The target is a peptidase S24/S26A/S26B/S26C domain-containing protein from Pseudomonadota.

Target sequence: MGLGNEVLDADYVVGDLALSSHWINQHIRPSNIRELKFIHAHGESMAPTFSSGDVLLVDVGSRDPSSMEGVYVLEVRGQLYIKRVRIRMDGAMEVSSDNINIKTVDVLNGDHQLNVLGRVVWAWNGKKL

Starting minibinder sequence: DEWIWIRIYGARDSPLRVRYEEEDGQYFLRAERDGRSHRVPVDRDEASDSIPDAFARALRAVR

Structure prediction before any mutation:
Amino acid sequence: MGLGNEVLDADYVVGDLALSSHWINQHIRPSNIRELKFIHAHGESMAPTFSSGDVLLVDVGSRDPSSMEGVYVLEVRGQLYIKRVRIRMDGAMEVSSDNINIKTVDVLNGDHQLNVLGRVVWAWNGKKL
Amino acid sequence: DEWIWIRIYGARDSPLRVRYEEEDGQYFLRAERDGRSHRVPVDRDEASDSIPDAFARALRAVR
Repeated sequence: MGLGNEVLDADYVVGDLALSSHWINQHIRPSNIRELKFIHAHGESMAPTFSSGDVLLVDVGSRDPSSMEGVYVLEVRGQLYIKRVRIRMDGAMEVSSDNINIKTVDVLNGDHQLNVLGRVVWAWNGKKL
Repeated sequence: DEWIWIRIYGARDSPLRVRYEEEDGQYFLRAERDGRSHRVPVDRDEASDSIPDAFARALRAVR
């Protein structure tokens, strides 16, 4: 189960939230404090880490899973996904869902059409990611 | 401390709307989703945690 194309779509801006730089630096420590965005989680592929309806904070300046493994917003052929990304010892990118009921693990080498759009750094269900 | 405004992008079929409100010198954070609406008081002049905590509470109320 993946997300549709509304993630990070400026035409669907529904508001803004002000957070103090102190809180952000203490709890989030983003690559660039001005490159944060909130998005909605869709589907259950990352349950129990987060679920549909949760609000996610994304650091769109953090786009290199080889330097920091974690949960990423990915784009493949115009479709957006939120998945866990790990770099194997052989250099391959391993893309998986946190939901134990989804067995699919994609392993990507070299010339893939995957674009990394940002790292999910907080889920507004009380979980720091 | 500097305040950092972070944009909220909606979902196509269940958009969350968030706004600040002021009433009689008091400040509130309001969240709305799917016809549900909830307002939580905030103190914009206090420690930085007031707004993150209010956001979490408002989100749970309209989930």

All structures and binding outcomes described here are computed predictions, not measurements.

The first variant has proline in place of the binder's Arg7, a first-strand residue that packs against target Val13, forms a salt bridge with Asp16 and shares a backbone hydrogen bond with Phe38. Predicted binding is essentially unchanged, and the starting design remains the parent sequence. Proline keeps the Val13 and Phe38 contacts, so the lost salt bridge appears dispensable.

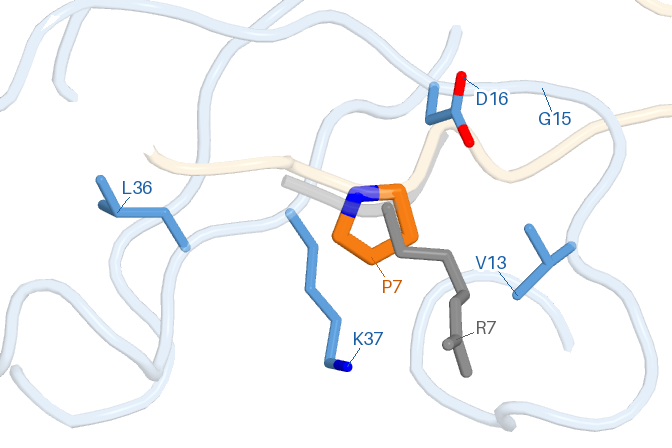
Proline in place of Arg7 near target Val13 and Asp16, with the old side chain gray, the new one orange and target residues blue. Only one of the repeated predictions is pictured each time, with dashes for its possible hydrogen bonds; the text follows the consensus of the predictions, so the two can differ.

Next comes valine in place of binder Ile8, which packs against target Val14, Gly15, Asp16 and Phe38 and makes backbone hydrogen bonds to the first two. Predicted affinity decreases sharply, and the substitution is discarded. The binder cannot be placed reliably on the target. Valine is only one carbon smaller, which suggests that this site needs to be filled closely.

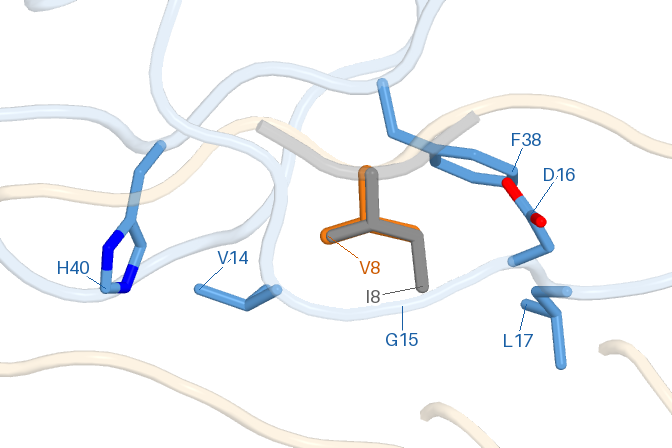
Valine in place of Ile8, beside target Val14, Gly15 and Phe38.

Another variant carries leucine in place of Trp3, whose rings lie against target Ala18, Leu19 and Ser20 at the start of the binder's first strand. Computed binding stays about level, and the parent sequence stands. Leucine retains only the Ala18 contact, so the wider aromatic coverage probably adds little.

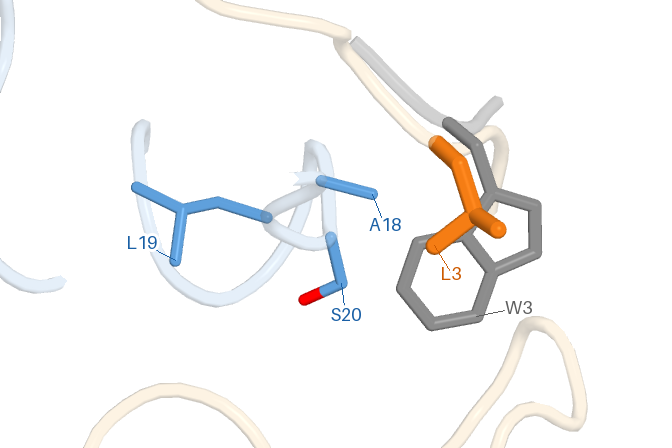
Leucine in place of Trp3, beside target Ala18, Leu19 and Ser20.

Phenylalanine in place of loop residue Arg12 is paired with glycine in place of helix residue Asp49. The original side chains only graze target Tyr12 and Trp23, respectively. The pair brings a large predicted loss and is dropped. No dependable binding arrangement emerges. Glycine may loosen the helix, or phenylalanine may suit an exposed loop poorly, but the effects cannot be separated.

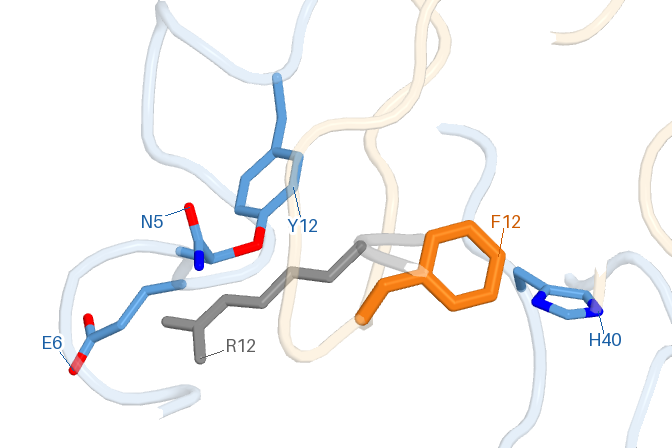
Phenylalanine in place of Arg12, with target Glu6, Tyr12 and His40.

In the loop after the binder's first strand, proline is tried in place of Ala11, which rests on target His40 and His42. Predicted affinity increases, and this variant becomes the parent sequence. Proline touches both histidines, and the neighboring Gly10 gains a backbone hydrogen bond to His40. The proline ring probably steadies the loop in a shape that fits the target.

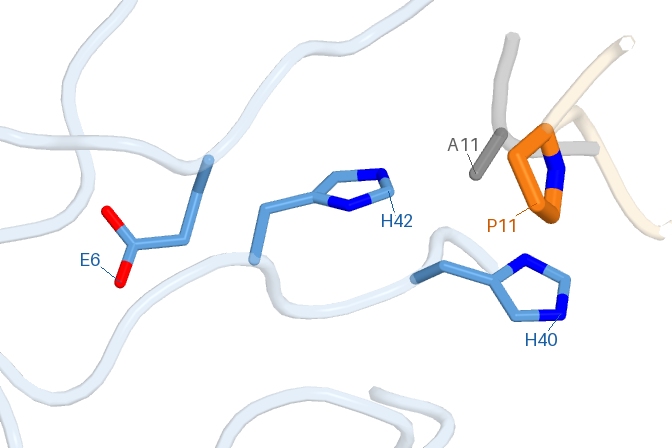
Proline in place of Ala11, beside target His40 and His42.

Further along that loop, threonine goes in place of Leu16, which now only brushes target Val14, His40 and Val55. Computed binding goes up, and Thr16 joins Pro11 in the parent sequence. Threonine itself makes little contact, but binder Arg17 gains a hydrogen bond to target Tyr12, and binder Ile51 regains its packing on target Leu17. A smaller, more polar residue may let its neighbors settle better.

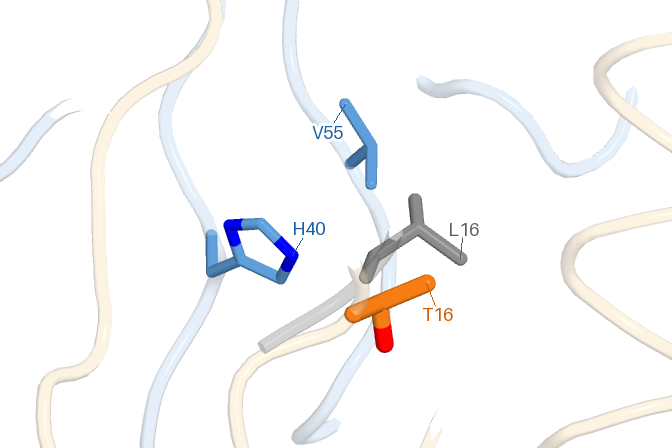
Threonine in place of Leu16, with target His40 and Val55.

The next substitution is threonine in place of binder Ile6. This strand residue hydrogen-bonds to the backbone of target Leu17 and packs among Leu19, Leu36, Lys37, Phe38 and Leu57. The change is predicted to impair binding severely and is not kept. The modelled complex has no trustworthy pose. Threonine likely leaves this hydrophobic pocket underfilled while burying a hydroxyl group.

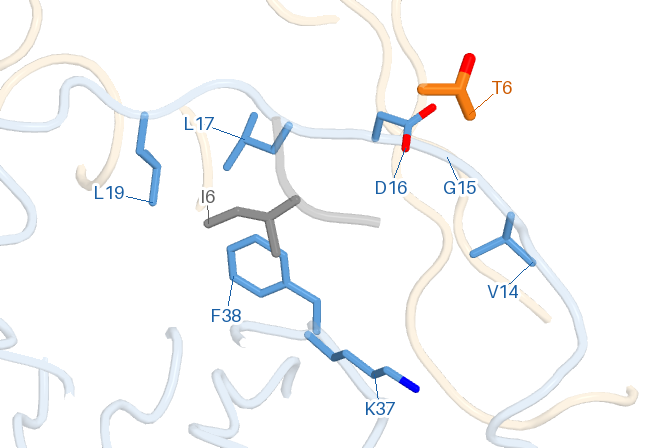
Threonine in place of Ile6, laid onto the parent's pose near target Leu17, Leu19 and Phe38.

Isoleucine is then tested in place of binder Gly10, whose backbone hydrogen-bonds to target Tyr12 and His40 just beyond the first strand. Predicted binding is greatly reduced, so glycine stays. Isoleucine bonds to the backbone of target Val13 instead, and contacts shift along the strand. The loop may need the tight fit or unusual backbone angles that glycine allows.

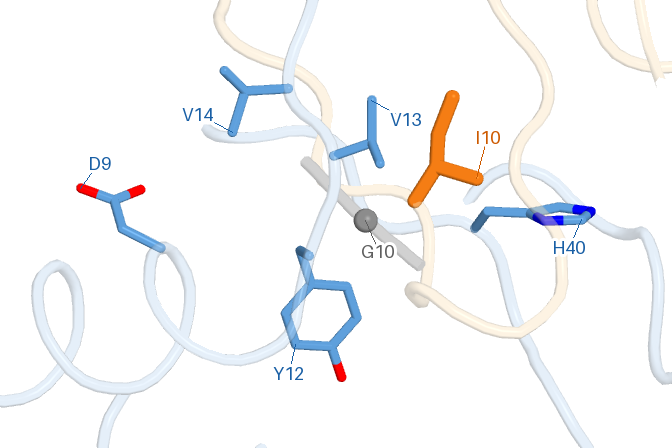
Isoleucine in place of Gly10, among target Tyr12, Val13 and His40.

One variant combines tyrosine in place of Arg7, the partner of target Asp16, with tryptophan in place of Phe55, a helix residue packed against target Leu17, Phe38, Val55 and Trp124. Computed binding goes down steeply, and neither is retained. Tyrosine loses the salt bridge, while tryptophan loses Phe38 and Val55. Since Pro7 gave up that bridge without apparent cost, crowding by tryptophan is the likelier cause, though it is not tested alone.

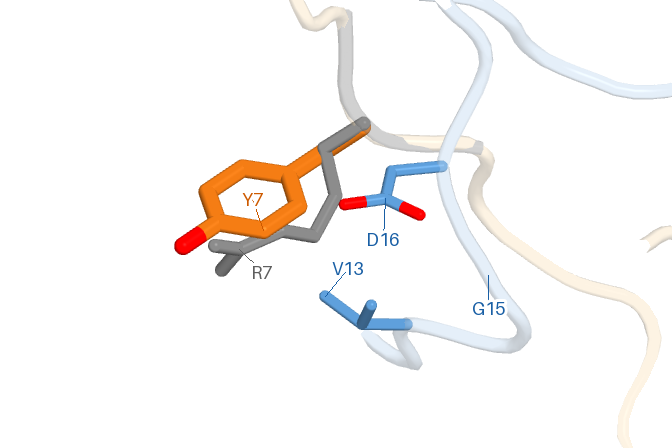
Tyrosine in place of Arg7, near target Val13, Gly15 and Asp16.

Asparagine in place of Arg7 is tried alongside leucine in place of Arg12. Here Arg7 still pairs with target Asp16, while Arg12 forms salt bridges with target Asp9 and Asp11 and packs on Asp9 and Tyr12. Predicted affinity decreases, and the parent sequence is kept. The salt bridges vanish, and leucine touches only Tyr12. Removing two positive charges beside an acidic stretch may be the cause, but their shares are unknown.

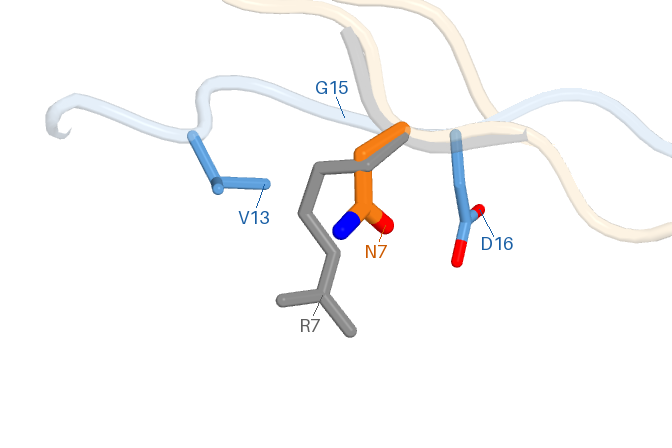
Asparagine in place of Arg7, near target Val13, Gly15 and Asp16.

Proline in place of Glu2 comes with arginine in place of Asp53. Near the binder's N-terminus, Glu2 hydrogen-bonds through its backbone to target Ser21 and forms a salt bridge with Arg34, whereas Asp53, in the helix, has no lasting target contact. The result is a predicted gain, and both enter the parent sequence. Proline keeps the Ser21 bonds without the salt bridge, arginine packs on target Trp124, and binder Ile8 picks up target Leu17 and Ile39. A stiffer terminus, the new packing, or both could be responsible.

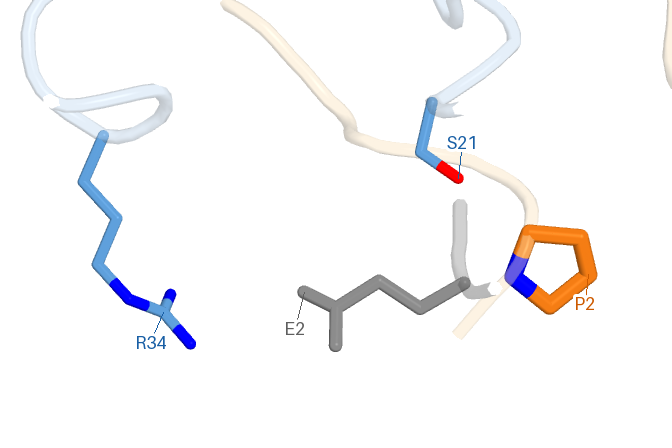
Proline in place of Glu2, with target Ser21 and Arg34.

The following variant has leucine in place of Gly10, which is backbone-bonded to target Tyr12, and glycine in place of Ser48, a loop residue skimming target Leu19, Ser20 and Trp23. Predicted binding is reduced, and the pair is set aside. Leucine adds packing on target Tyr12, Val14 and His40, and Gly48 bonds to the Ser20 backbone. However, binder Val18 loses a backbone bond to target Val14, and binder Ile8 loses target Ile39. The new contacts may displace more useful ones.

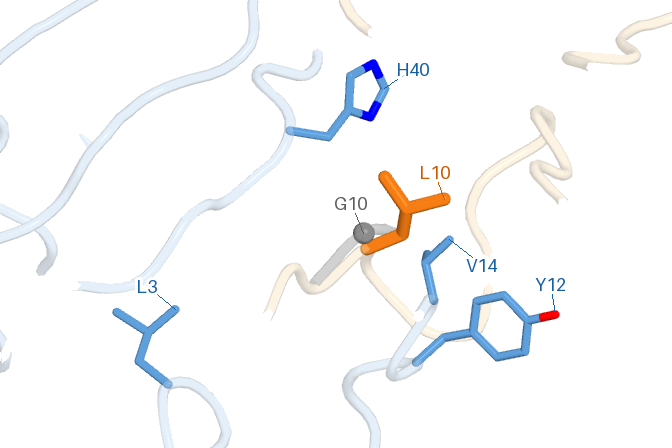
Leucine in place of Gly10, among target Tyr12, Val14 and His40.

Leucine in place of Gly10 is also combined with proline in place of Arg12, which in this parent only lightly contacts target Tyr12, the backbone partner of Gly10. Predicted affinity falls markedly, and both are rejected. Leucine packs on target Val14 and His40, and proline on Asp9 and Tyr12, but binder Val18 again loses its bond to Val14. Either substitution could be distorting the loop.

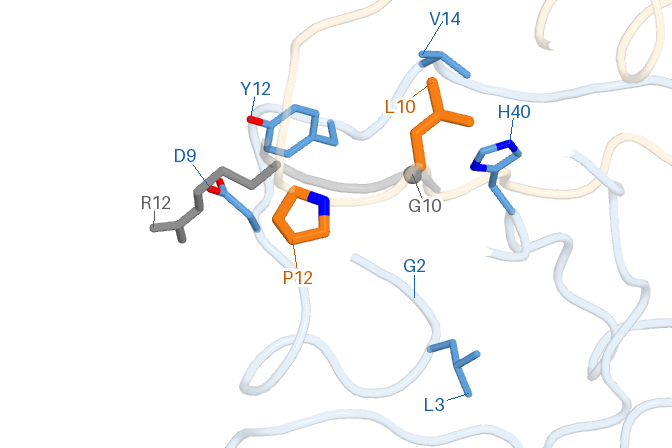
Leucine in place of Gly10 and proline in place of Arg12, near target Asp9, Tyr12, Val14 and His40.

Back on the first strand, alanine goes in place of binder Ile4, which bonds to the backbone of target Leu19 and packs against Ser21, Ile24 and Ile33. This is predicted to impair binding, so isoleucine stays. The backbone bond survives, but all three packing contacts disappear. A methyl group is probably too short to reach this largely hydrophobic patch.

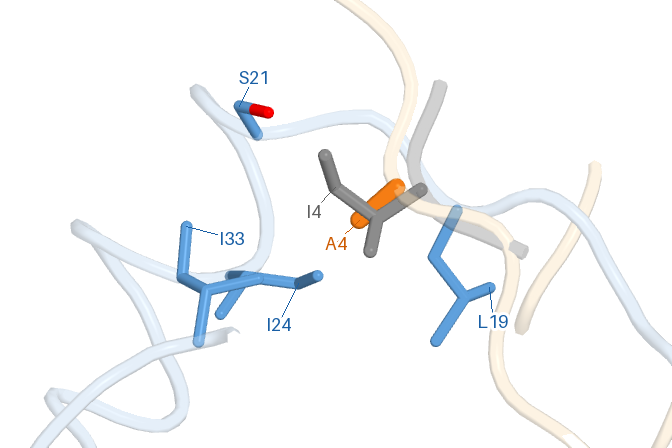
Alanine in place of Ile4, facing target Ser21, Ile24 and Ile33.

In the binder's helix, leucine is put in place of Pro52, which nestles against target Leu19, Phe38 and Trp124. A large predicted loss follows, leaving the parent sequence as it was. Leucine keeps Leu19 but exchanges the other two for target Trp23 and Trp122. The compact proline ring seems to fit a recess that the longer side chain cannot occupy in the same way.

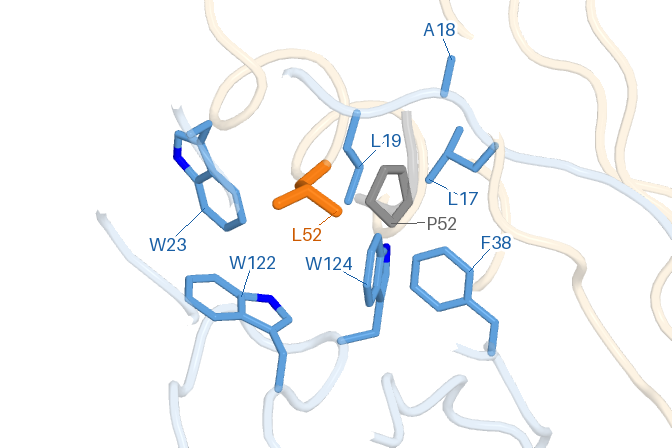
Leucine in place of Pro52, among target Leu19, Trp23, Phe38, Trp122 and Trp124.

Leucine in place of Gly10, the backbone partner of target Tyr12, is next paired with glutamate in place of Asp49, which now packs on target Trp23 and Trp124 and hydrogen-bonds to the latter. Computed binding drops substantially, and neither is adopted. Glutamate preserves the aspartate's contacts, whereas leucine touches only target His40 and loses the Tyr12 bond. This points toward position 10, although glutamate may contribute.

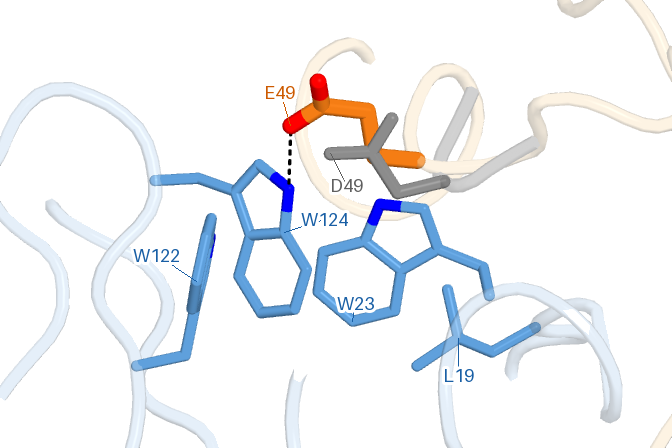
Glutamate in place of Asp49, beside target Trp23 and Trp124.

The best design overall carries Pro2, Pro11, Thr16 and Arg53. Its modelled interface is confident, and its predicted binding is much improved over the start.

Final sequence: DPWIWIRIYGPRDSPTRVRYEEEDGQYFLRAERDGRSHRVPVDRDEASDSIPRAFARALRAVR

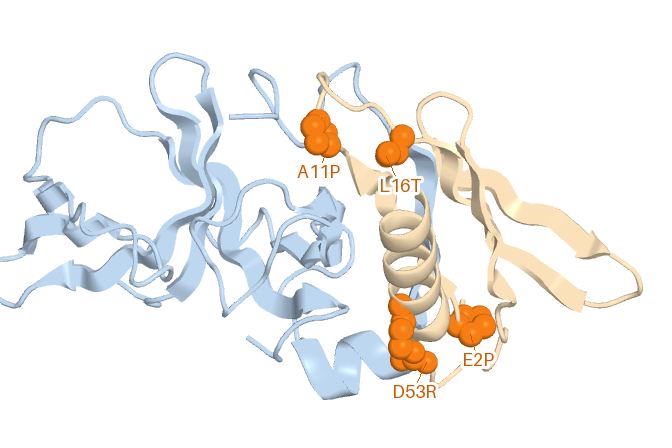
The final complex, with the target pale blue, the binder pale orange and the substituted side chains as orange spheres.

The predictions favor a binder whose first strand makes backbone hydrogen bonds along target residues Val14 to Leu19 and Phe38 to His40, anchored by isoleucines at binder positions 4, 6 and 8. Smaller or more polar residues there are disfavored, while positions 3 and 7 each tolerate a substitution. In the adjoining loop, they favor glycine at 10, proline at 11 against the target's histidines, and threonine over leucine at 16. Every variant with a side chain at 10 or without Arg12 has lower predicted binding, though most carry two substitutions.

In the helix, the predictions favor compact Pro52 against target Leu19, Phe38 and Trp124, and probably phenylalanine over tryptophan at 55. Pro2 and Arg53 are favored as a pair. Overall, this target appears to want closely fitted hydrophobic side chains and intact backbone pairing, so added bulk that disturbs either is best avoided.